The target is a CUB domain of mouse neuropilin-1.

Target sequence: CSQNYTAPTGVIKSPGFPEKYPNSLECTYIIFAPKMSEIILEFESFDLEQDSNPPGGMFCRYDRLEIWDGFPEVGPHIGRYCGQKTPGRIRSSSGVLSMVFYTDSAIAKEGFSANYSVL

Starting nanobody, numbered sequentially rather than by an antibody scheme: QVQLVESGGGLVQPGGSLRLSCAASGFSLGPGINIWVRQAPGKGPEWIAYILGRRTRFRDDSTKGRFTISRDNAKNTLYLQMTSLKPEDTALYYCARLKIEDKLQFYRGPGTQVTVSS

Predicted complex (target, then binder):
């Protein structure tokens, strides 16, 4: 379910979108811009299982989409997302943008569909 | 066992040159994304350059004209040739390898220190 992306535009979808995603996923998506181009990522759809429990802001511990400006774990972490609120427009200035989609709950949702452009 | 080991760091004067090596064992470098990363004191890690297939890229112009990244598949070794070194290049340099199969495989070495000072 993991893939590298080198085209100037593209669509990235969770496995099975718009049907419910499988559990036990760790899907990695890495977008490579030519040279020092900016990458813009926008979500058309986003529905992951909500982390409904923690007082104090430990959100998205289970089903989640983690996004970096760079390679996974190398470069600034942009954010961790779950639930039904579509993430806002995401920008990478380093020429590499990566996402990792984790699922481990028995309750699955439709997942996500995102478009990216290299400016 | 899977291992990445960097070497070639050291103390060098401004304007000098160093060649860093990253020897891989337990896996082949060629099928993955090979990355040089540096981490200056008190700062987060910063990727410098990567190789993906035949594509090589540098993060920014500050290193692009001074550094060269290459890979020797027969020796299973990644290289970073650094020239015209500046004090701002002082950092721990390490290599990383990412490969995507069923899951993300991420390996990094312990790093080699590069210090640029008079």
């Amino acid at each position: 379910c993991s893939q590298n992306y080198t085209a100037p535009t593209g669509v990235i979808k969770s496995p099975g979108f718009p049907e419910k995603y499988p559990n036990s996923l760790e899907c990695t998506y890495i977008i490579f811009a030519p040279k020092m181009s900016e990458i813009i990522l926008e979500f058309e759809s986003f529905d992951l299982e909500q982390d409904s429990n923690p007082p104090g802001g430990m959100f998205c511990r289970y089903d989640r989409l983690e996004i970096w400006d760079g390679f996974p774990e190398v470069g600034p972490h942009i954010g961790r997302y779950c639930g039904q609120k579509t993430p806002g427009r995401i920008r990478s200035s380093s020429g590499v943008l990566s996402m990792v989609f984790y699922t481990d709950s028995a309750i699955a949702k439709e997942g996500f569909s995102a478009n990216y452009s290299v400016l | 066992q899977v291992q990445l080991v960097e070497s070639g760091g050291g103390l060098v004067q401004p304007g000098g040159s160093l060649r860093l090596s990253c020897a891989a064992s337990g896996f082949s470098l060629g099928p993955g994304i090979n990355i040089w990363v540096r981490q200056a004191p008190g700062k987060g890690p910063e990727w410098i350059a990567y190789i993906l297939g035949r594509r090589t890229r540098f993060r920014d112009d500050s290193t692009k004209g001074r550094f060269t990244i290459s890979r020797d598949n027969a020796k299973n070794t990644l290289y970073l040739q650094m020239t015209s070194l500046k004090p701002e290049d002082t950092a721990l340099y390490y290599c990383a390898r990412l490969k995507i199969e069923d899951k993300l495989q991420f390996y990094r070495g312990p790093g080699t220190q590069v210090t640029v000072s008079s």

All structures and binding effects here are predictions, not measurements, and may be mistaken.

Q: In the nanobody's CDR2, Y50 rests against target F32, F71 and V96, while R57 grazes target A33, P34 and K35. What does Y50L/R57L do?

A: The modelled interface deteriorates, so the starting design remains the parent. No reliable pose emerges, though losing an aromatic ring beside two target phenylalanines is a plausible cost.

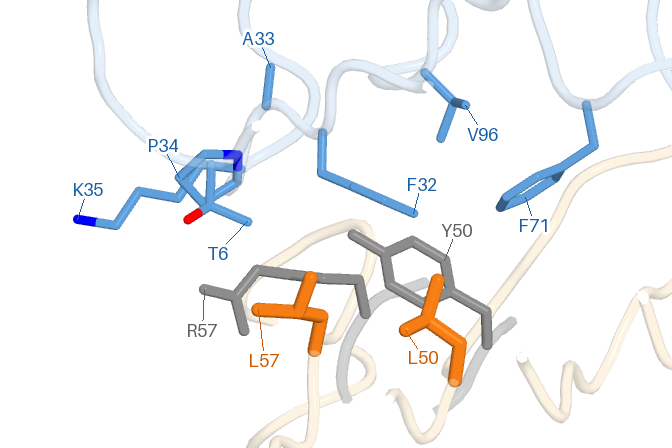
Y50L/R57L near target F32, P34, F71 and V96, with old side chains gray, new ones orange and target residues blue. In every panel, a dashed line is a polar contact in that particular model; the text goes by what most predictions agree on, which may be fewer bonds.

Q: Binder R59 in CDR2 contacts target S94, and I100 in CDR3 contacts target S2 and I30. How does R59F/I100R fare?

A: The modelled interface deteriorates sharply. This candidate cannot be placed with confidence, so contacts cannot tell us which replacement is responsible.

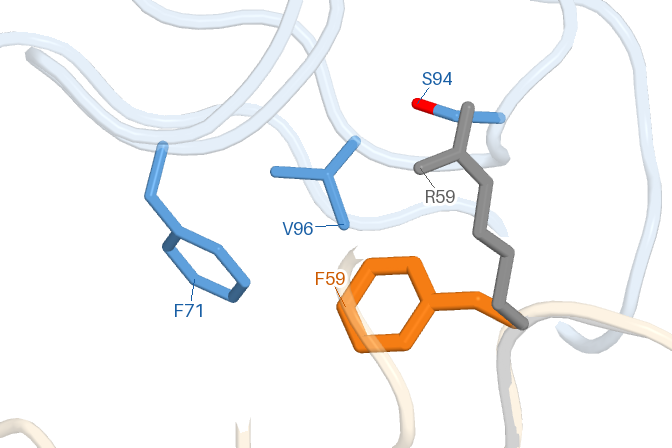
R59F laid onto the parent's pose, near target F71, S94 and V96.

Q: Binder L52 lies against target F32, and binder F106 against target V74. What follows from L52I/F106M?

A: Little changes, and the parent stays. Both new residues keep the same partners, suggesting that other hydrophobic shapes can serve here.

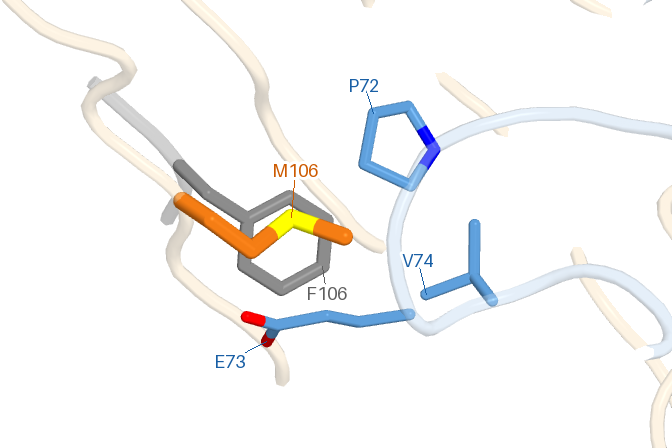
F106M beside target P72, E73 and V74.

Q: In CDR3, L98 touches target F71 and P72, while D102 skims target S2 and E26. What about L98M/D102N?

A: The modelled interface holds level, and neither replacement is kept. M98 reaches the same two residues, probably filling the space much as leucine does, and N102 stays peripheral.

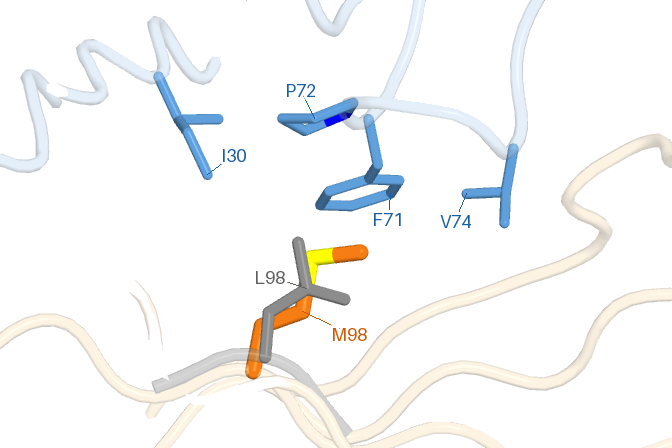
L98M near target I30, F71, P72 and V74.

Q: L98A/F106T shrinks the binder side chains that meet target F71, P72 and V74. What happens?

A: The modelled interface deteriorates. Both new residues make only glancing contact, and binder I100 and L104 lose their packing, although R57 gains a hydrogen bond to the backbone of target A33. Removing so much nonpolar bulk probably loosens CDR3.

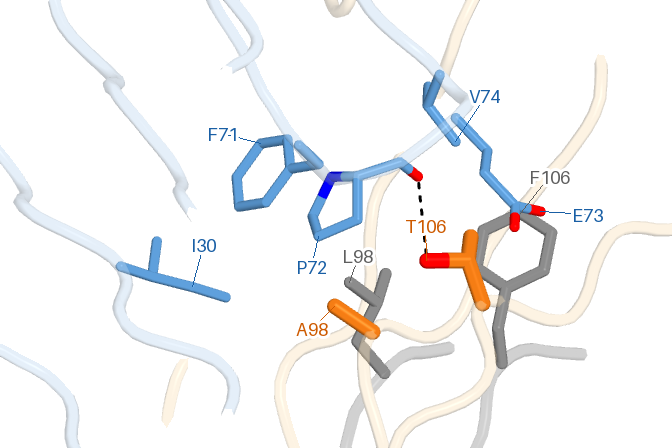
L98A/F106T near target I30, F71, P72 and V74.

Q: Binder R55 brushes target T6, F32, A33 and P34, and binder R59 sits against target S94. How does R55F/R59W compare with the parent?

A: There is a large deterioration, with no trustworthy pose. Both candidates with an aromatic at 59 fare badly, hinting that a ring suits this polar contact poorly, but neither tests it alone.

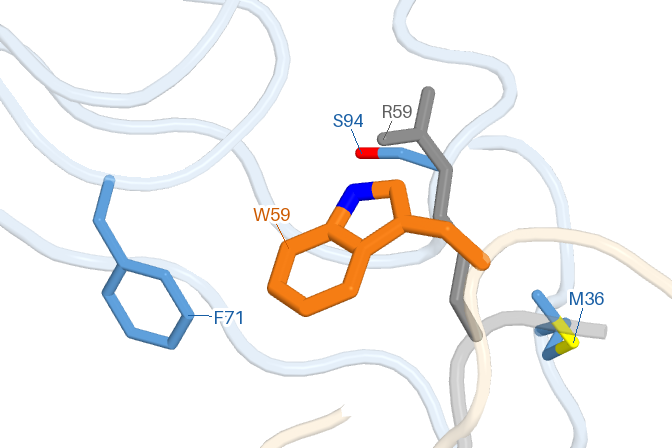
R59W near target M36, F71 and S94.

Q: D102R reverses the charge of a CDR3 residue that only skims target S2 and E26. Does it matter?

A: The modelled interface is essentially unchanged, and the parent stays. R102 hardly reaches target E26, perhaps too little for their opposite charges to count.

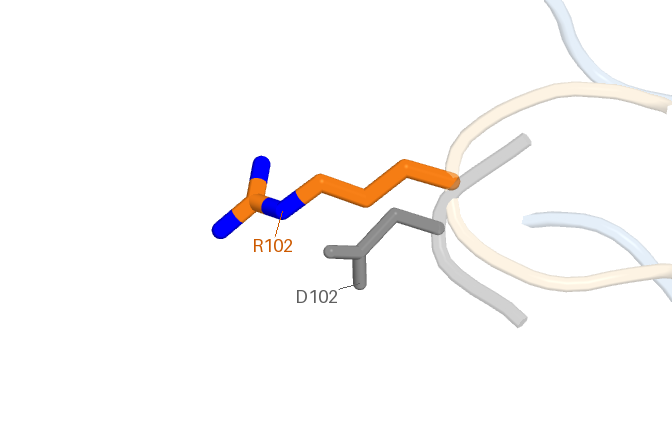
D102R, with no target residue close enough to draw.

Q: Its CDR3 neighbour E101 has no steady target contact. What does E101G bring?

A: The modelled interface improves, and this candidate becomes the parent. The backbones of binder G101 and L104 now hydrogen-bond to target S2 and E26, respectively. Binder I100 trades target I30 for Q3, and binder D60 meets target M36. Glycine's freedom probably lets the loop settle against the target, and removing a negative charge may also help.

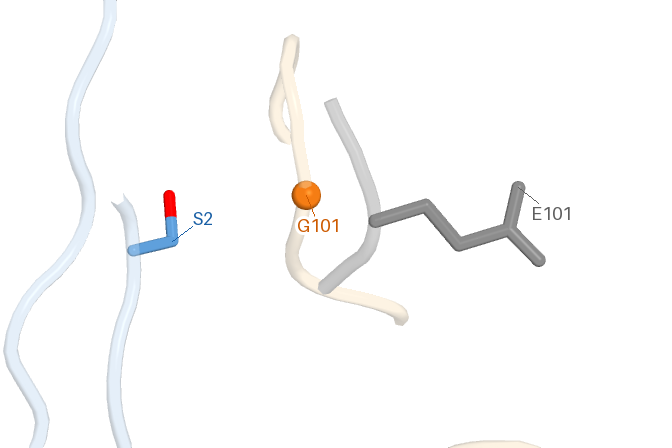
E101G beside target S2.

Q: Binder R57 now leans on target P34 and hydrogen-bonds to its backbone, while binder I100 touches target S2, Q3 and T28. What comes of R57Y/I100V?

A: The modelled interface deteriorates. Y57 finds no steady partner, V100 loses target Q3, and binder D60 leaves target M36. Either the missing hydrogen bond or the thinner packing could be responsible.

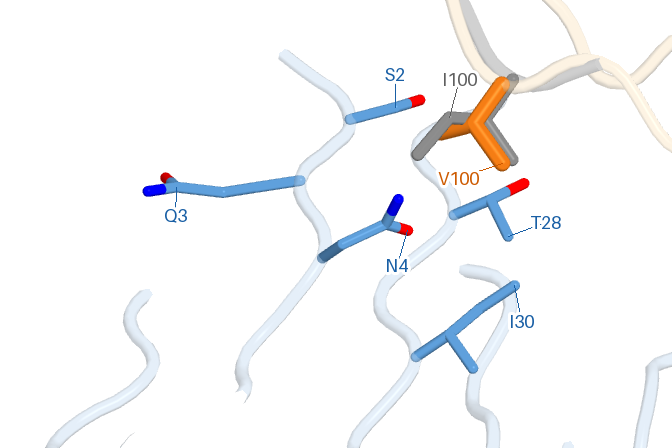
I100V near target S2, Q3 and T28.

Q: N34 in CDR1 has no steady target contact, and binder D102 grazes target E26. What does N34P/D102R do?

A: The modelled interface improves, and both replacements carry forward. Contacts do not explain it: neither position gains any, and binder I33 loses target F71. Since D102R alone is neutral on the earlier parent, proline may help by restricting the backbone, but it is not tested separately.

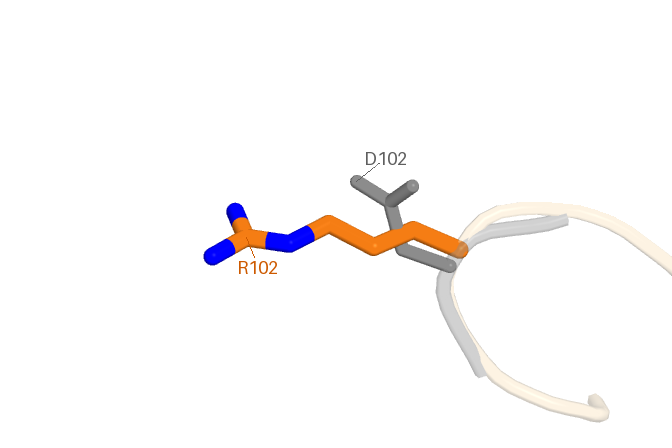
D102R, with no target residue within drawing range.

Q: I33 in CDR1 rests on target F32, and binder I100 on target S2, Q3 and T28. How does I33V/I100L fare?

A: The modelled interface deteriorates greatly. V33 loses steady contact and L100 moves to target N4. Binder L98 and F106 lose target P72 and E73, respectively, and the L104 hydrogen bond to target E26 disappears. Both replacements remain hydrophobic, so size or branching is the likely issue.

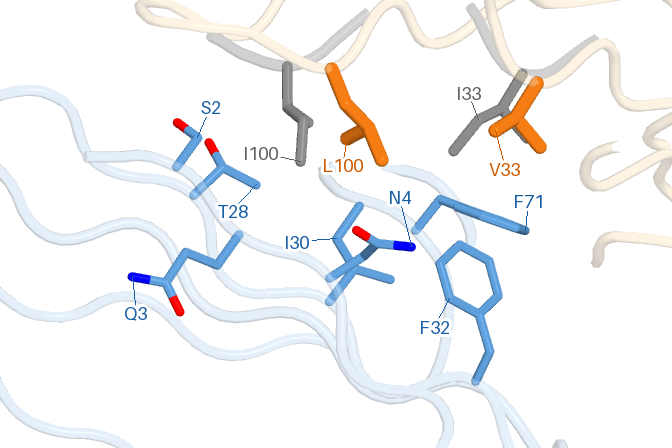
I33V/I100L near target N4, T28, F32 and F71.

Q: Binder R57 still touches target P34 and hydrogen-bonds to its backbone. What does R57F do on its own?

A: It makes the modelled interface deteriorate. F57 still touches target P34, and binder Y50 gains contact with target V96. Phenylalanine's side chain cannot donate the hydrogen bond, however, and its rigid ring may fit this site poorly.

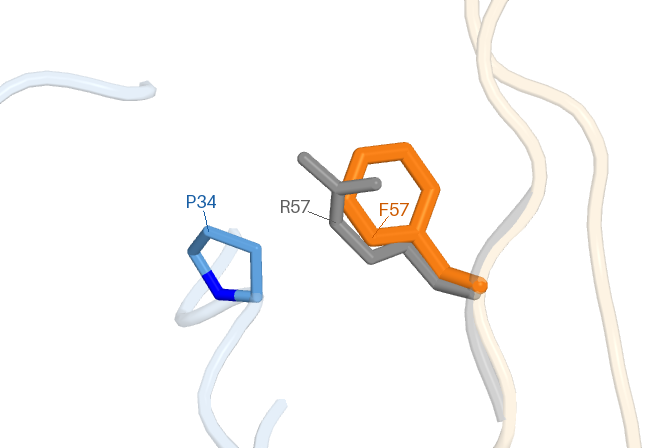
R57F beside target P34.

Q: In CDR3, K103 lies against target E26, and F106 against target E73 and V74. What about K103R/F106V?

A: The modelled interface improves, giving a new parent. R103 forms a salt bridge with target E26, while V106 keeps only target E73. Arginine's broad guanidinium group may engage the carboxylate better than lysine does, though valine could also contribute.

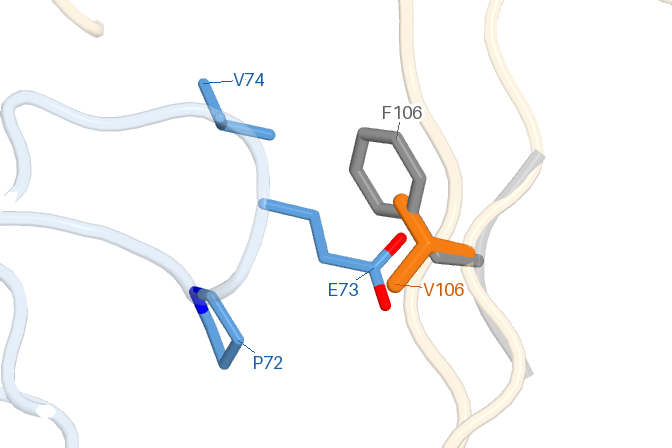
F106V near target P72, E73 and V74.

Q: G30 in CDR1 has no steady partner, and binder L98 contacts target F71 and P72. What results from G30S/L98V?

A: The modelled interface improves, and the pair joins the parent. S30 makes no steady contact, V98 keeps target P72, and binder I33 regains target F71. A smaller hydrophobic residue at 98 may leave room for I33, but an effect of serine cannot be excluded.

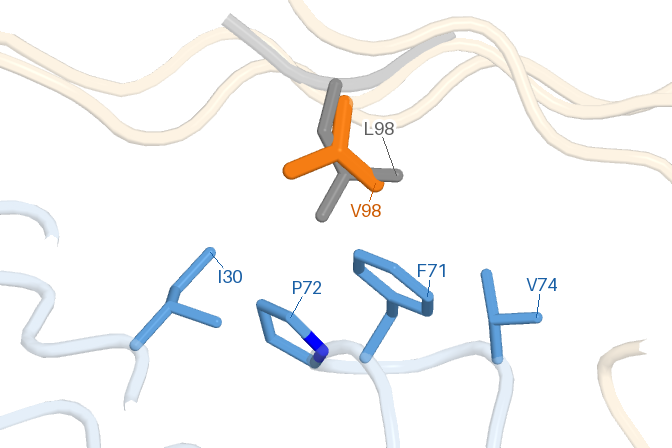
L98V near target I30, F71, P72 and V74.

Q: Binder I35 touches target F71, and binder V98 touches target P72. Where does I35P/V98D lead?

A: It leads to a severe deterioration. The pose shifts: P35 keeps target F71, but D98 only brushes target N4 and I30. Binder L52 gains target T6, while binder I33 loses target F71, R59 loses target S94, and W47 loses its hydrogen bond to that serine's backbone. A charge in a nonpolar patch, a backbone distorted by proline, or both may be to blame.

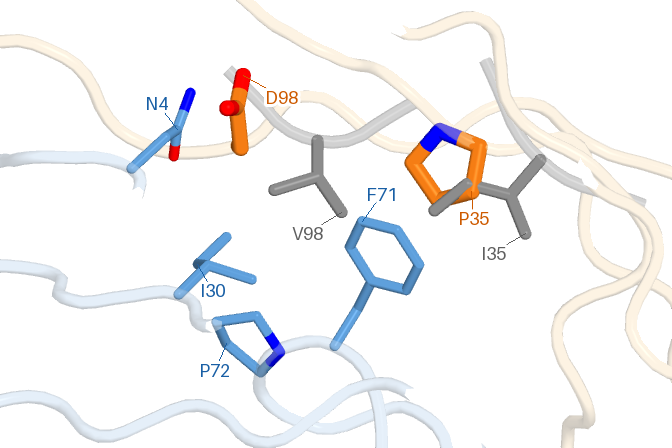
I35P/V98D near target N4, I30, F71 and P72.

Q: P31 in CDR1 makes no lasting contact with the target. What does P31D change?

A: The modelled interface stays much the same, and the parent is retained. D31 also lacks a partner, which probably explains why a charge is tolerated here.

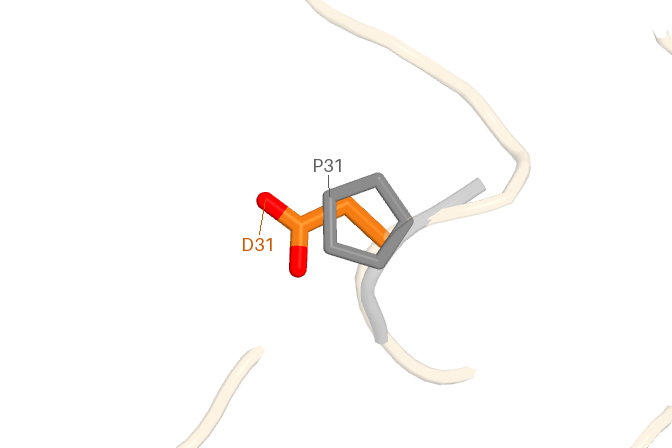
P31D, with no target residue near enough to show.

Q: Binder R59 contacts target S94. Binder L104 rests on target T28 and P72, and its backbone hydrogen-bonds to target E26. How does R59N/L104P fare?

A: The modelled interface deteriorates steeply. N59 merely grazes target M36. P104 touches target E26 without the hydrogen bond, and binder R103 loses its salt bridge. Proline has no backbone NH to donate, which could undo the arrangement around target E26, though losing R59 may matter too.

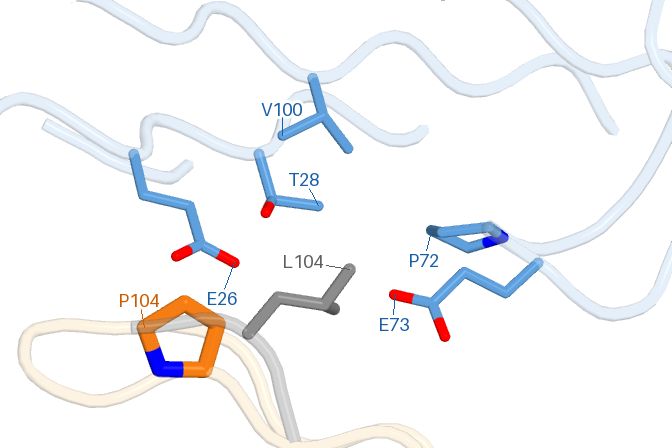
L104P near target E26, T28 and P72.

Q: Binder I100 now spans target S2, Q3, T28 and I30. What happens with I100T?

A: There is no appreciable change, so the parent stands. T100 keeps only target T28, suggesting that the other contacts are dispensable here. Threonine branches at the same carbon as isoleucine, which may preserve the loop's shape.

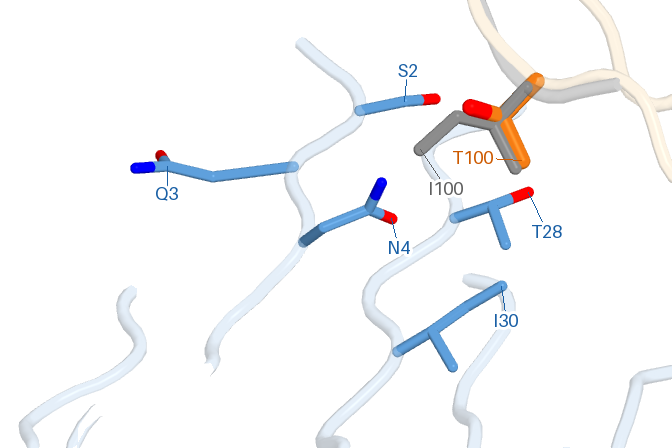
I100T near target S2, Q3, T28 and I30.

Q: In CDR2, G53 has no steady contact, and R57 now touches target P34 without a hydrogen bond. What does G53E/R57I do?

A: The modelled interface holds steady, and the candidate is not kept. Neither new residue has a lasting partner. With the hydrogen bond already absent from this parent, there may be less to lose at 57.

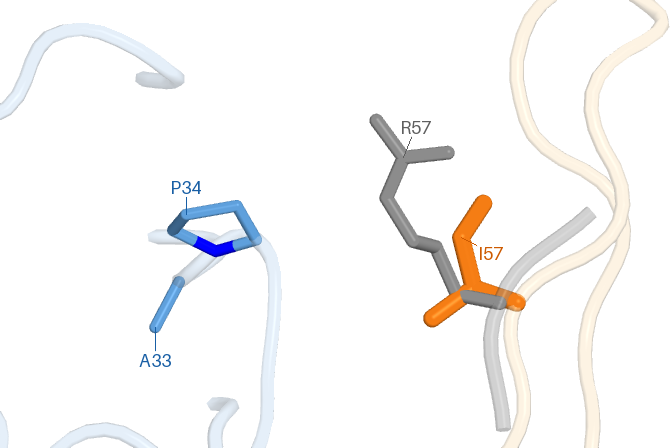
R57I near target A33 and P34.

The best design carries G30S/N34P/L98V/E101G/D102R/K103R/F106V, and its modelled interface is confidently placed and greatly improved over the start.

Final sequence: QVQLVESGGGLVQPGGSLRLSCAASGFSLSPGIPIWVRQAPGKGPEWIAYILGRRTRFRDDSTKGRFTISRDNAKNTLYLQMTSLKPEDTALYYCARVKIGRRLQVYRGPGTQVTVSS

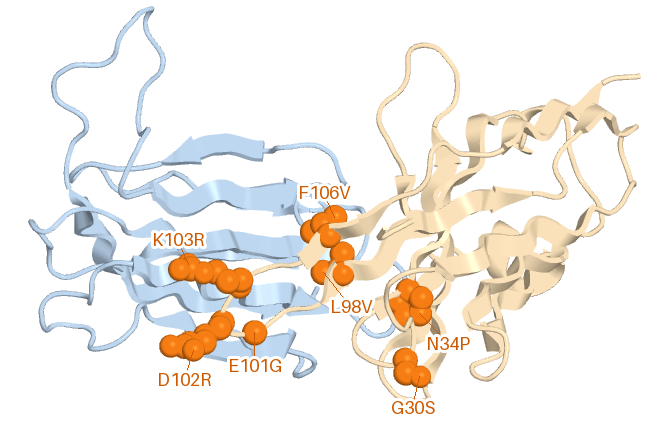
The final complex, with the target pale blue, the binder pale orange and side chains that differ from the start as orange spheres.

The predictions favor a binder that covers target F32, F71, P72, V74 and V96 with hydrophobic and aromatic side chains, here binder I33, I35, V37, W47, Y50, L52 and V98. Beside this patch, binder W47 and R59 meet target S94, and every candidate that replaces R59 deteriorates greatly, though always alongside another replacement.

In CDR3, they favor glycine at 101, whose backbone bonds to target S2, and an arginine at 103 with a free backbone NH at 104, both engaging target E26. Isoleucine or threonine serves at 100, and valine suffices at 106.

They disfavor an aromatic ring at binder position 57. On the weaker evidence of paired replacements, they also disfavor Y50L, I33V/I100L, arginine at 100, alanine or aspartate at 98, and proline at 35 or 104.